The starting design is a 126-residue nanobody against a 2Fe-2S iron-sulfur cluster-binding protein from Cyanophyceae. The structures and binding changes described here are all computer predictions, with no measurement to confirm them. Numbering is sequential along each chain, not by an antibody scheme.

Target: MSVNIKFVLPSGETFLLSGEEGESLLQLKQSYPSELNDLECACEGSLACSTCHVIVDKIHYPMTGEISDEENDMLDLAPKVTATSRLGCQVKLTKQLEGAIFTIPSNNRNTSLSSR

Starting design: QVQLVESGGGLVQAGGSLRLSCAASGNISSIRLWGWYRQTPGSQRELVATIVLIRGEDAGNTNYVDSVKGRFTISGDNAKNTVYLQMSSLKPEDTAVYYCNLSQPAGSTPRLTEYWGQGTQVTVSS

Backbone model:
Amino acid sequence: MSVNIKFVLPSGETFLLSGEEGESLLQLKQSYPSELNDLECACEGSLACSTCHVIVDKIHYPMTGEISDEENDMLDLAPKVTATSRLGCQVKLTKQLEGAIFTIPSNNRNTSLSSR
Amino acid sequence: QVQLVESGGGLVQAGGSLRLSCAASGNISSIRLWGWYRQTPGSQRELVATIVLIRGEDAGNTNYVDSVKGRFTISGDNAKNTVYLQMSSLKPEDTAVYYCNLSQPAGSTPRLTEYWGQGTQVTVSS
């Protein structure tokens, strides 16, 4: 079942993208590489980087699922982290996320490296 | 192009009710992402409620920020291209300028165009 998601890019451009339930935002980026070019996802979901960092709207943030200690540790290293930040590779689409707004922070290319 | 006009704001005592309306005119797409936001001076706009409306479908998908759940209801009227925010059990902390927001596709691409109303003041006195 498809889920419609709004993305806000650092440029201010916005996109309505459609993914399937159970897909992560990493998988969504793979379906929309041009539109989500600013969502780098360099470690491909291994929690070794913060380049899939998204800011979730306050309504839908509680619906994005639990955050592991490993994700929290990586988010602590991310630039521009907020109270509703997630690593996109860890967020899976559900029907509850219909219409959710994900914002890609403007400095997602931080050199904080995944070697840890 | 689309224009949004909010109405229905005003002054109300705590515990009271107000109904905000946001009417859209112009080129309206089949899928529309609507939101109500509110803002107090010196703060960023806060998303309050969302509704996703699709032409030909029944009720839209709605969600709310926790602070208004059970008190506010967002709804849409596809025939009038209008969304509403029914506010009940109002509290002084609900005092803000309320803005409607519409995001809809610009043609057949996934790119959205975003529109904002000019805002309507809601003041809740104790």
């Amino acid at each position: 079942m498809s889920v419609n998601i709004k993305f806000v890019l650092p440029s201010g451009e916005t996109f309505l993208l459609s993914g399937e339930e159970g897909e992560s935002l990493l998988q969504l980026k793979q379906s929309y590489p041009s539109e989500l070019n600013d969502l780098e996802c360099a470690c491909e979901g291994s929690l070794a980087c913060s380049t899939c960092h998204v800011i979730v709207d306050k309504i839908h943030y509680p619906m994005t699922g639990e955050i592991s200690d490993e994700e929290n540790d990586m988010l602590d290293l991310a630039p521009k982290v907020t109270a509703t930040s997630r690593l996109g590779c860890q967020v899976k689409l559900t029907k509850q996320l219909e219409g959710a707004i994900f914002t890609i922070p403007s400095n997602n290319r931080n050199t904080s490296l995944s070697s840890r | 192009q689309v224009q949004l006009v909010e109405s229905g704001g005003g002054l109300v005592q705590a515990g009271g009710s107000l109904r905000l309306s946001c009417a859209a005119s112009g080129n309206i797409s089949s899928i529309r992402l609507w939101g109500w936001y509110r803002q107090t001076p010196g703060s960023q706009r806060e998303l309050v409620a969302t509704i996703v409306l699709i032409r030909g479908e029944d009720a839209g998908n709605t969600n709310y920020v926790d602070s208004v759940k059970g008190r506010f209801t967002i709804s849409g009227d596809n025939a009038k291209n209008t969304v509403y925010l029914q506010m009940s059990s109002l509290k002084p902390e609900d005092t803000a300028v309320y803005y409607c927001n519409l995001s809809q596709p610009a043609g057949s691409t996934p790119r959205l165009t975003e529109y904002w109303g000019q805002g309507t003041q809601v003041t809740v006195s104790s």

The binder's CDR3 lies along an exposed target strand, with backbone hydrogen bonds from P110 to target L16 and from L112 to target T14. R111 forms a salt bridge with target E13, while S103 and E114 engage target K6. In CDR1, I31 and L33 rest against target L16 and neighboring residues. A second patch puts binder L47, V52, N61 and N63 against the target's D57, I59, H60, M63 and E98. Each trial modifies the best design so far, which I call the template.

## Trial 1

Here's what I31->H + T50->H + N101->Q does to this binder: it sharply lowers predicted affinity. Binder I31 sits against target N4 and L16, T50 grazes target I59 and H60, and N101 only brushes target K6. The variant has no reliable docked structure, so there are no new contacts to inspect. A polar histidine may be a poor partner for L16, but all three side chains grow, and crowding at any of them could be responsible.

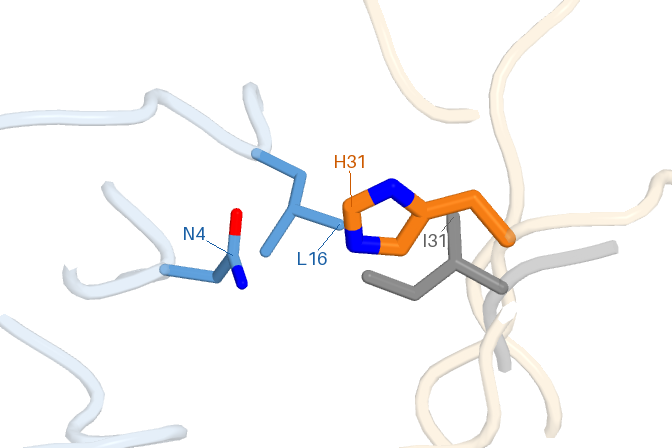
I31->H near target N4 and L16, with the old side chain in gray, the new one in orange and target residues in blue. Only one of the repeated predictions is pictured each time, with dashes for its possible hydrogen bonds; a bond that most other predictions lack is treated as absent in the text.

## Trial 2

If the binder undergoes L33->Y + P105->M + L112->G, its complex is predicted to form far less readily. Binder L33 contacts target K6 and L16, P105 skims L16, and L112 covers K6 and T14 through L16. No convincing arrangement emerges for the variant. Glycine removes a side chain and may loosen the backbone that pairs with target T14, while tyrosine may be too bulky at 33.

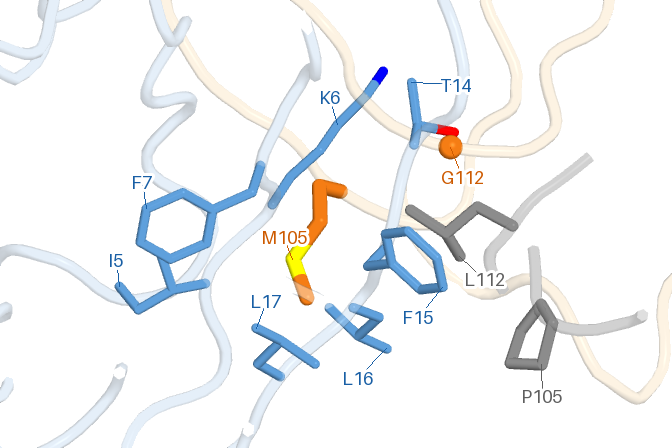
L112->G and P105->M, laid onto the earlier design's pose, near target K6, T14, F15 and L16.

## Trial 3

The V52->G + P110->K variant may well bind much less tightly than the template, going by the prediction. Binder V52 leans on target E98, and P110 lies against target F15, L17 and E35. Lysine might seem a good match for E35, but it also brings charge to two hydrophobic residues, and glycine leaves nothing to meet E98. The binding mode is too uncertain to tell which matters.

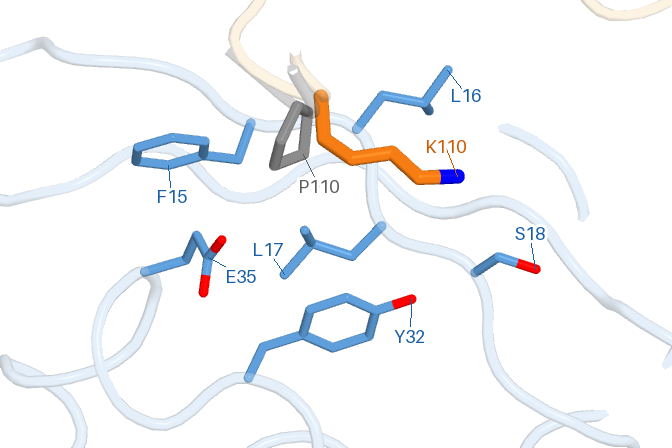
P110->K beside target F15, L17, Y32 and E35.

## Trial 4

Here's what R111->Y + L112->Y does: modelled affinity drops steeply. Tyrosine cannot reproduce the salt bridge between binder R111 and target E13, and a ring at 112 needs more room than leucine beside the target strand. Both are plausible costs, though the variant cannot be placed with enough confidence to check them.

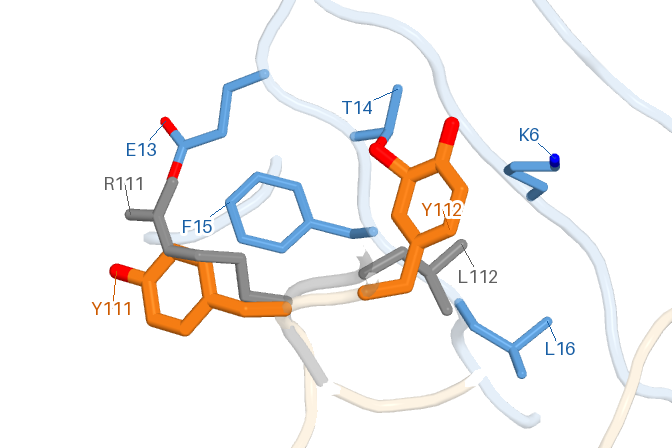
R111->Y and L112->Y near target K6, E13, T14 and F15.

## Trial 5

With I54->R + P110->V, the complex is expected to form more readily. Binder I54 has no steady target contact, whereas R54 makes a salt bridge with target E98. V110 keeps proline's contacts with target F15, L17 and E35, along with the backbone hydrogen bond to L16. Valine favors extended backbones and so may suit this strand pairing, but either mutation could supply the gain. Both go into the template.

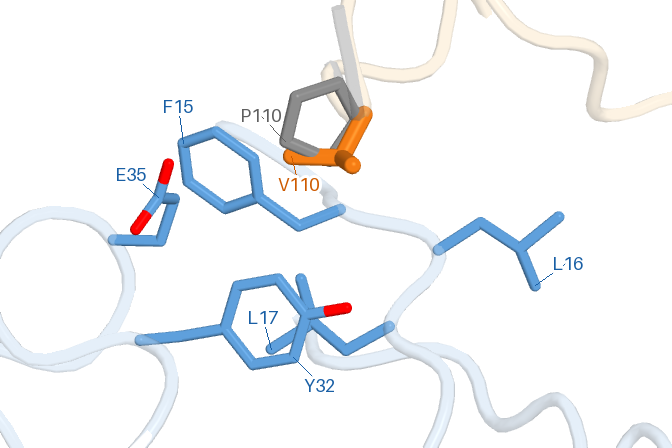
P110->V next to target F15, L16, L17 and E35.

## Trial 6

The T50->V + V52->H + L112->H variant is predicted to bind far less tightly than the template. It replaces binder T50's hydroxyl with a methyl near target H60, and puts rings where V52 meets target E98 and L112 meets the target strand. No dependable pose results. Position 112 may dislike rings, although neither ring there has been tried by itself.

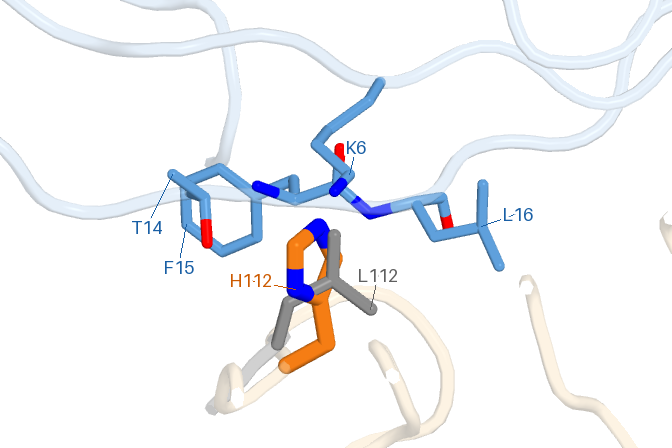
L112->H beside target K6, T14, F15 and L16.

## Trial 7

Here's what T50->D + R111->Y does: it greatly reduces computed affinity. Binder position 111 again gives up the charge that pairs with target E13, while aspartate brings a negative charge close to target I59 and H60. Burying that charge could be costly, but without a trustworthy model of the complex this remains a guess.

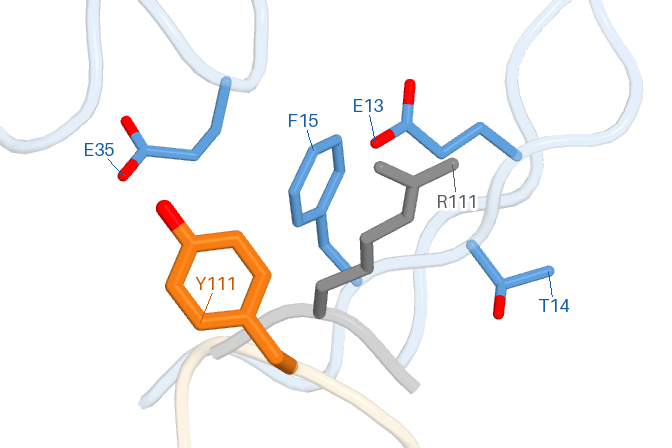
R111->Y near target E13, F15 and E35.

## Trial 8

If the binder undergoes L33->S + R111->K, the complex should form much less readily, according to the prediction. Serine removes most of the surface that binder L33 offers target K6 and L16. Lysine keeps the charge at 111 but lacks arginine's reach and flat guanidinium group, which may matter against target E13 and F15. The docking is unresolved, and lysine cannot be judged apart from the serine.

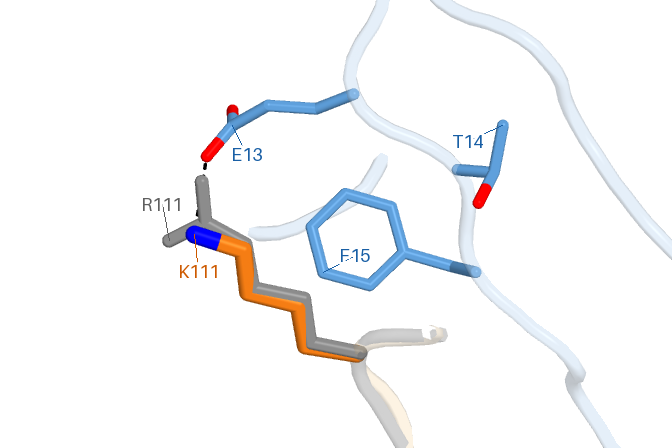
R111->K beside target E13, T14 and F15.

## Trial 9

The L112->S + E114->D variant is modelled as binding more tightly than the template. Binder S112 gives up leucine's contacts with target K6 and L16, but keeps the backbone pairing with T14 and adds hydrogen bonds to that residue's backbone and side chain. D114 holds the salt bridge to target K6 with a shorter side chain.

Elsewhere, binder L33 reaches target G99, T50 settles against H60, and N63 hydrogen bonds to the backbone of Q96, while V110 loses F15. My inference is that the smaller pair lets the nanobody seat a little differently, to the benefit of the second patch. Both mutations are carried forward.

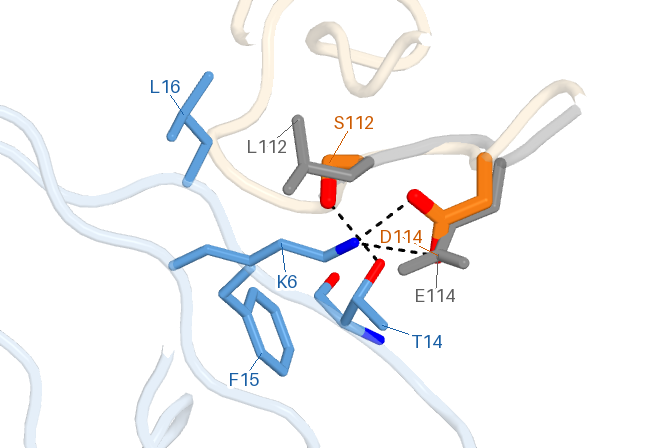
L112->S and E114->D near target K6, T14, F15 and L16.

## Trial 10

Here's what I31->Y + T50->N + V110->M does: predicted affinity falls a long way. In the template, binder I31 meets target N4 and L16, T50 meets H60, and V110 meets L17, Y32 and E35. Each of these β-branched residues gives way to a longer side chain, and the model finds no clear way to dock the result. Poor fit is a reasonable suspicion, but it cannot be pinned on one position.

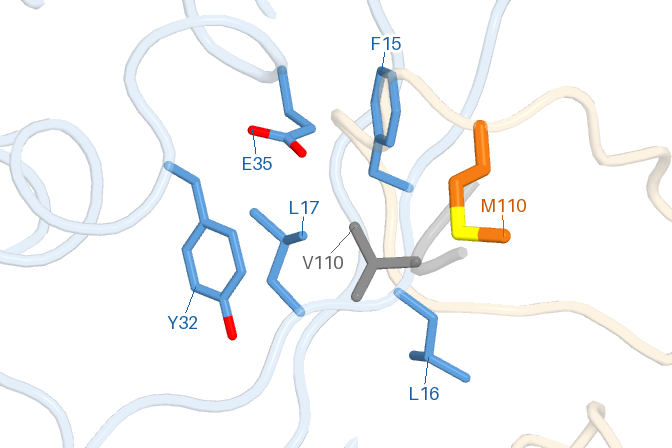
V110->M, laid onto the earlier design's pose, near target F15, L17, Y32 and E35.

## Trial 11

With V110->P + S112->L, the complex is expected to form far less readily. Both positions return to their starting residues. Binder P110 regains target F15 but loses Y32, and L112 covers K6 and L16 again but cannot make serine's hydroxyl bonds to T14. Binder D114 picks up a hydrogen bond to T14, yet the contacts gained with target G99, H60 and Q96 in trial 9 disappear. Since D114 is still present, it evidently cannot sustain that seating without help from V110, S112 or both.

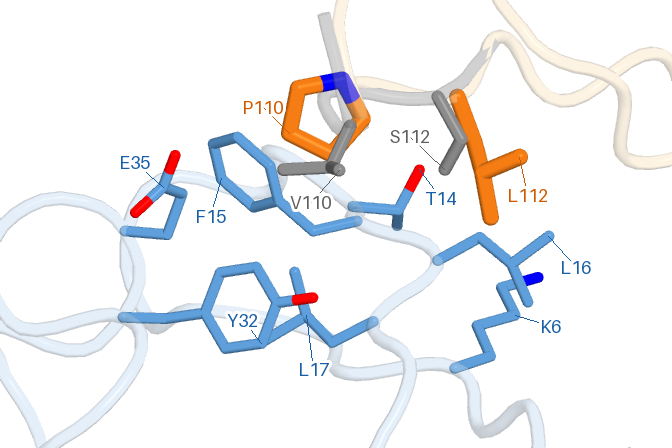
V110->P and S112->L along target T14 through L17, with K6, Y32 and E35 nearby.

## Trial 12

The N101->E + P105->E + R111->Y variant is predicted to bind less tightly than the template. Binder E101 gains a salt bridge with target K6, E105 only skims L16 as proline does, and V110 recovers F15. Y111 still lies against target E13 and F15, but the salt bridge is gone. Tyrosine can therefore be accommodated here, although every variant carrying it does worse. The lost charge pair is a likely cost, and another acid at K6, already paired with binder D114, may add little.

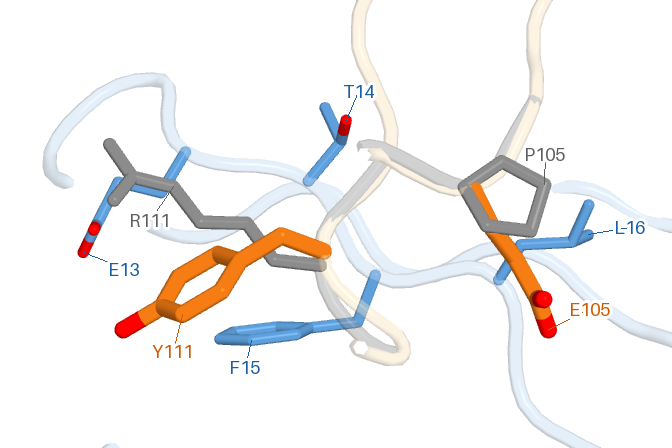
R111->Y and P105->E near target E13, F15 and L16.

## Trial 13

Here's what T50->R + D114->E does: it cuts modelled affinity severely. Binder R50 leaves target H60 for G99 and I101, with no salt bridge to offset its charge. E114 still pairs with target K6 and P105 moves against L16, but binder N63 loses its hydrogen bond to Q96. The longer side chains may push the nanobody out of its preferred seating.

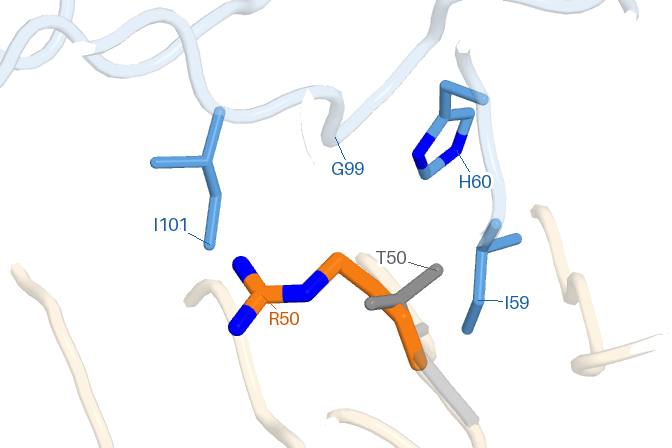
T50->R among target I59, H60, G99 and I101.

## Trial 14

If the binder undergoes I28->L + R54->I + P105->L, its complex is predicted to form more readily. Binder position 28 has no lasting target contact with either residue. Restoring I54 gives up the salt bridge and leaves only glancing contact with target N4 and E98, so that bridge is dispensable here. L105 now rests against target L16, while binder L33 lets go of it. The leucine pairing is the most visible candidate for the gain, though it is not tested alone. All three mutations enter the template.

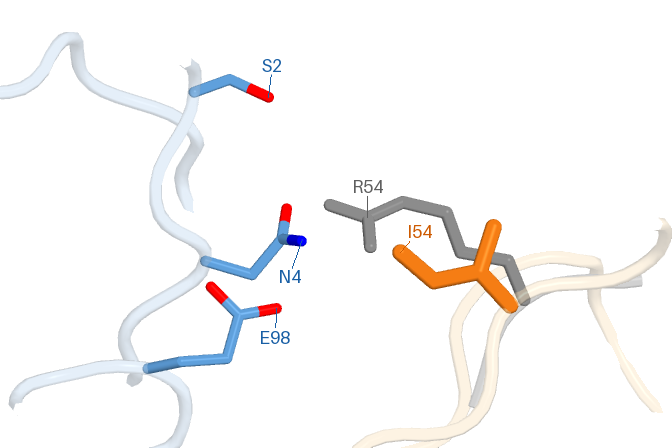
R54->I near target S2, N4 and E98.

## Trial 15

The L33->E + S112->A variant is expected to bind much less tightly than the template. Alanine removes the hydroxyl that binder S112 offers target T14. Glutamate at 33 could in principle pair with target K6, but it puts charge where leucine fits against K6 and G99. With no credible structure for the complex, the two effects cannot be separated.

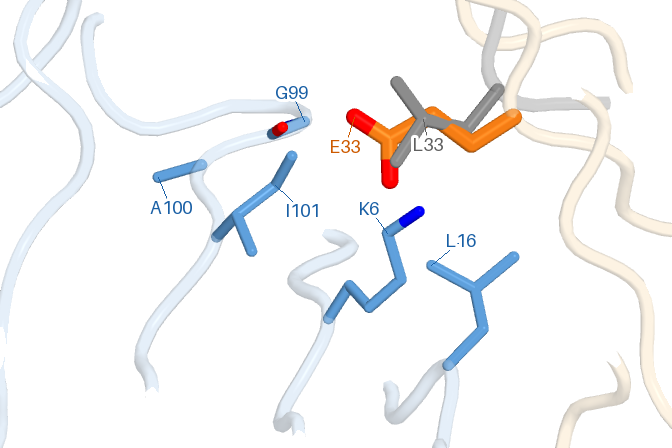
L33->E near target K6, L16, G99 and I101.

## The best design and what this target favors

The best design is the one from trial 14, with a confidently modelled interface and far better predicted binding than the start. Its net changes are I28->L + P105->L + P110->V + L112->S + E114->D.

Final design: QVQLVESGGGLVQAGGSLRLSCAASGNLSSIRLWGWYRQTPGSQRELVATIVLIRGEDAGNTNYVDSVKGRFTISGDNAKNTVYLQMSSLKPEDTAVYYCNLSQLAGSTVRSTDYWGQGTQVTVSS

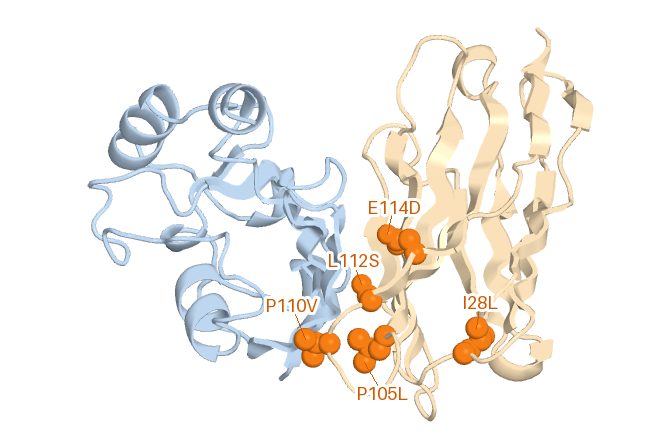
The final complex, with the target in pale blue, the binder in pale orange and side chains that differ from the start as orange spheres.

The predictions favor a CDR3 that pairs its backbone with target T14 and L16. On the binder, that goes with a compact valine at 110, arginine at 111 for target E13 and F15, and a small hydroxyl side chain at 112 for T14. Target K6 suits a short acid at binder 114, supported by S103, and target L16 suits a leucine at 105.

Around that core, the favored designs keep aliphatic I31 and L33, small T50 and V52, and the framework residues L47, N61 and N63, with N63 hydrogen bonding to target H60 and Q96. The predictions argue against rings at 31, 33, 111 and 112, against stripping the side chain at 112 to glycine or alanine, and against bulk or charge at 50. They also give little reason to chase extra salt bridges. Every trial combines mutations, so these preferences are firmer as a set than at any single position.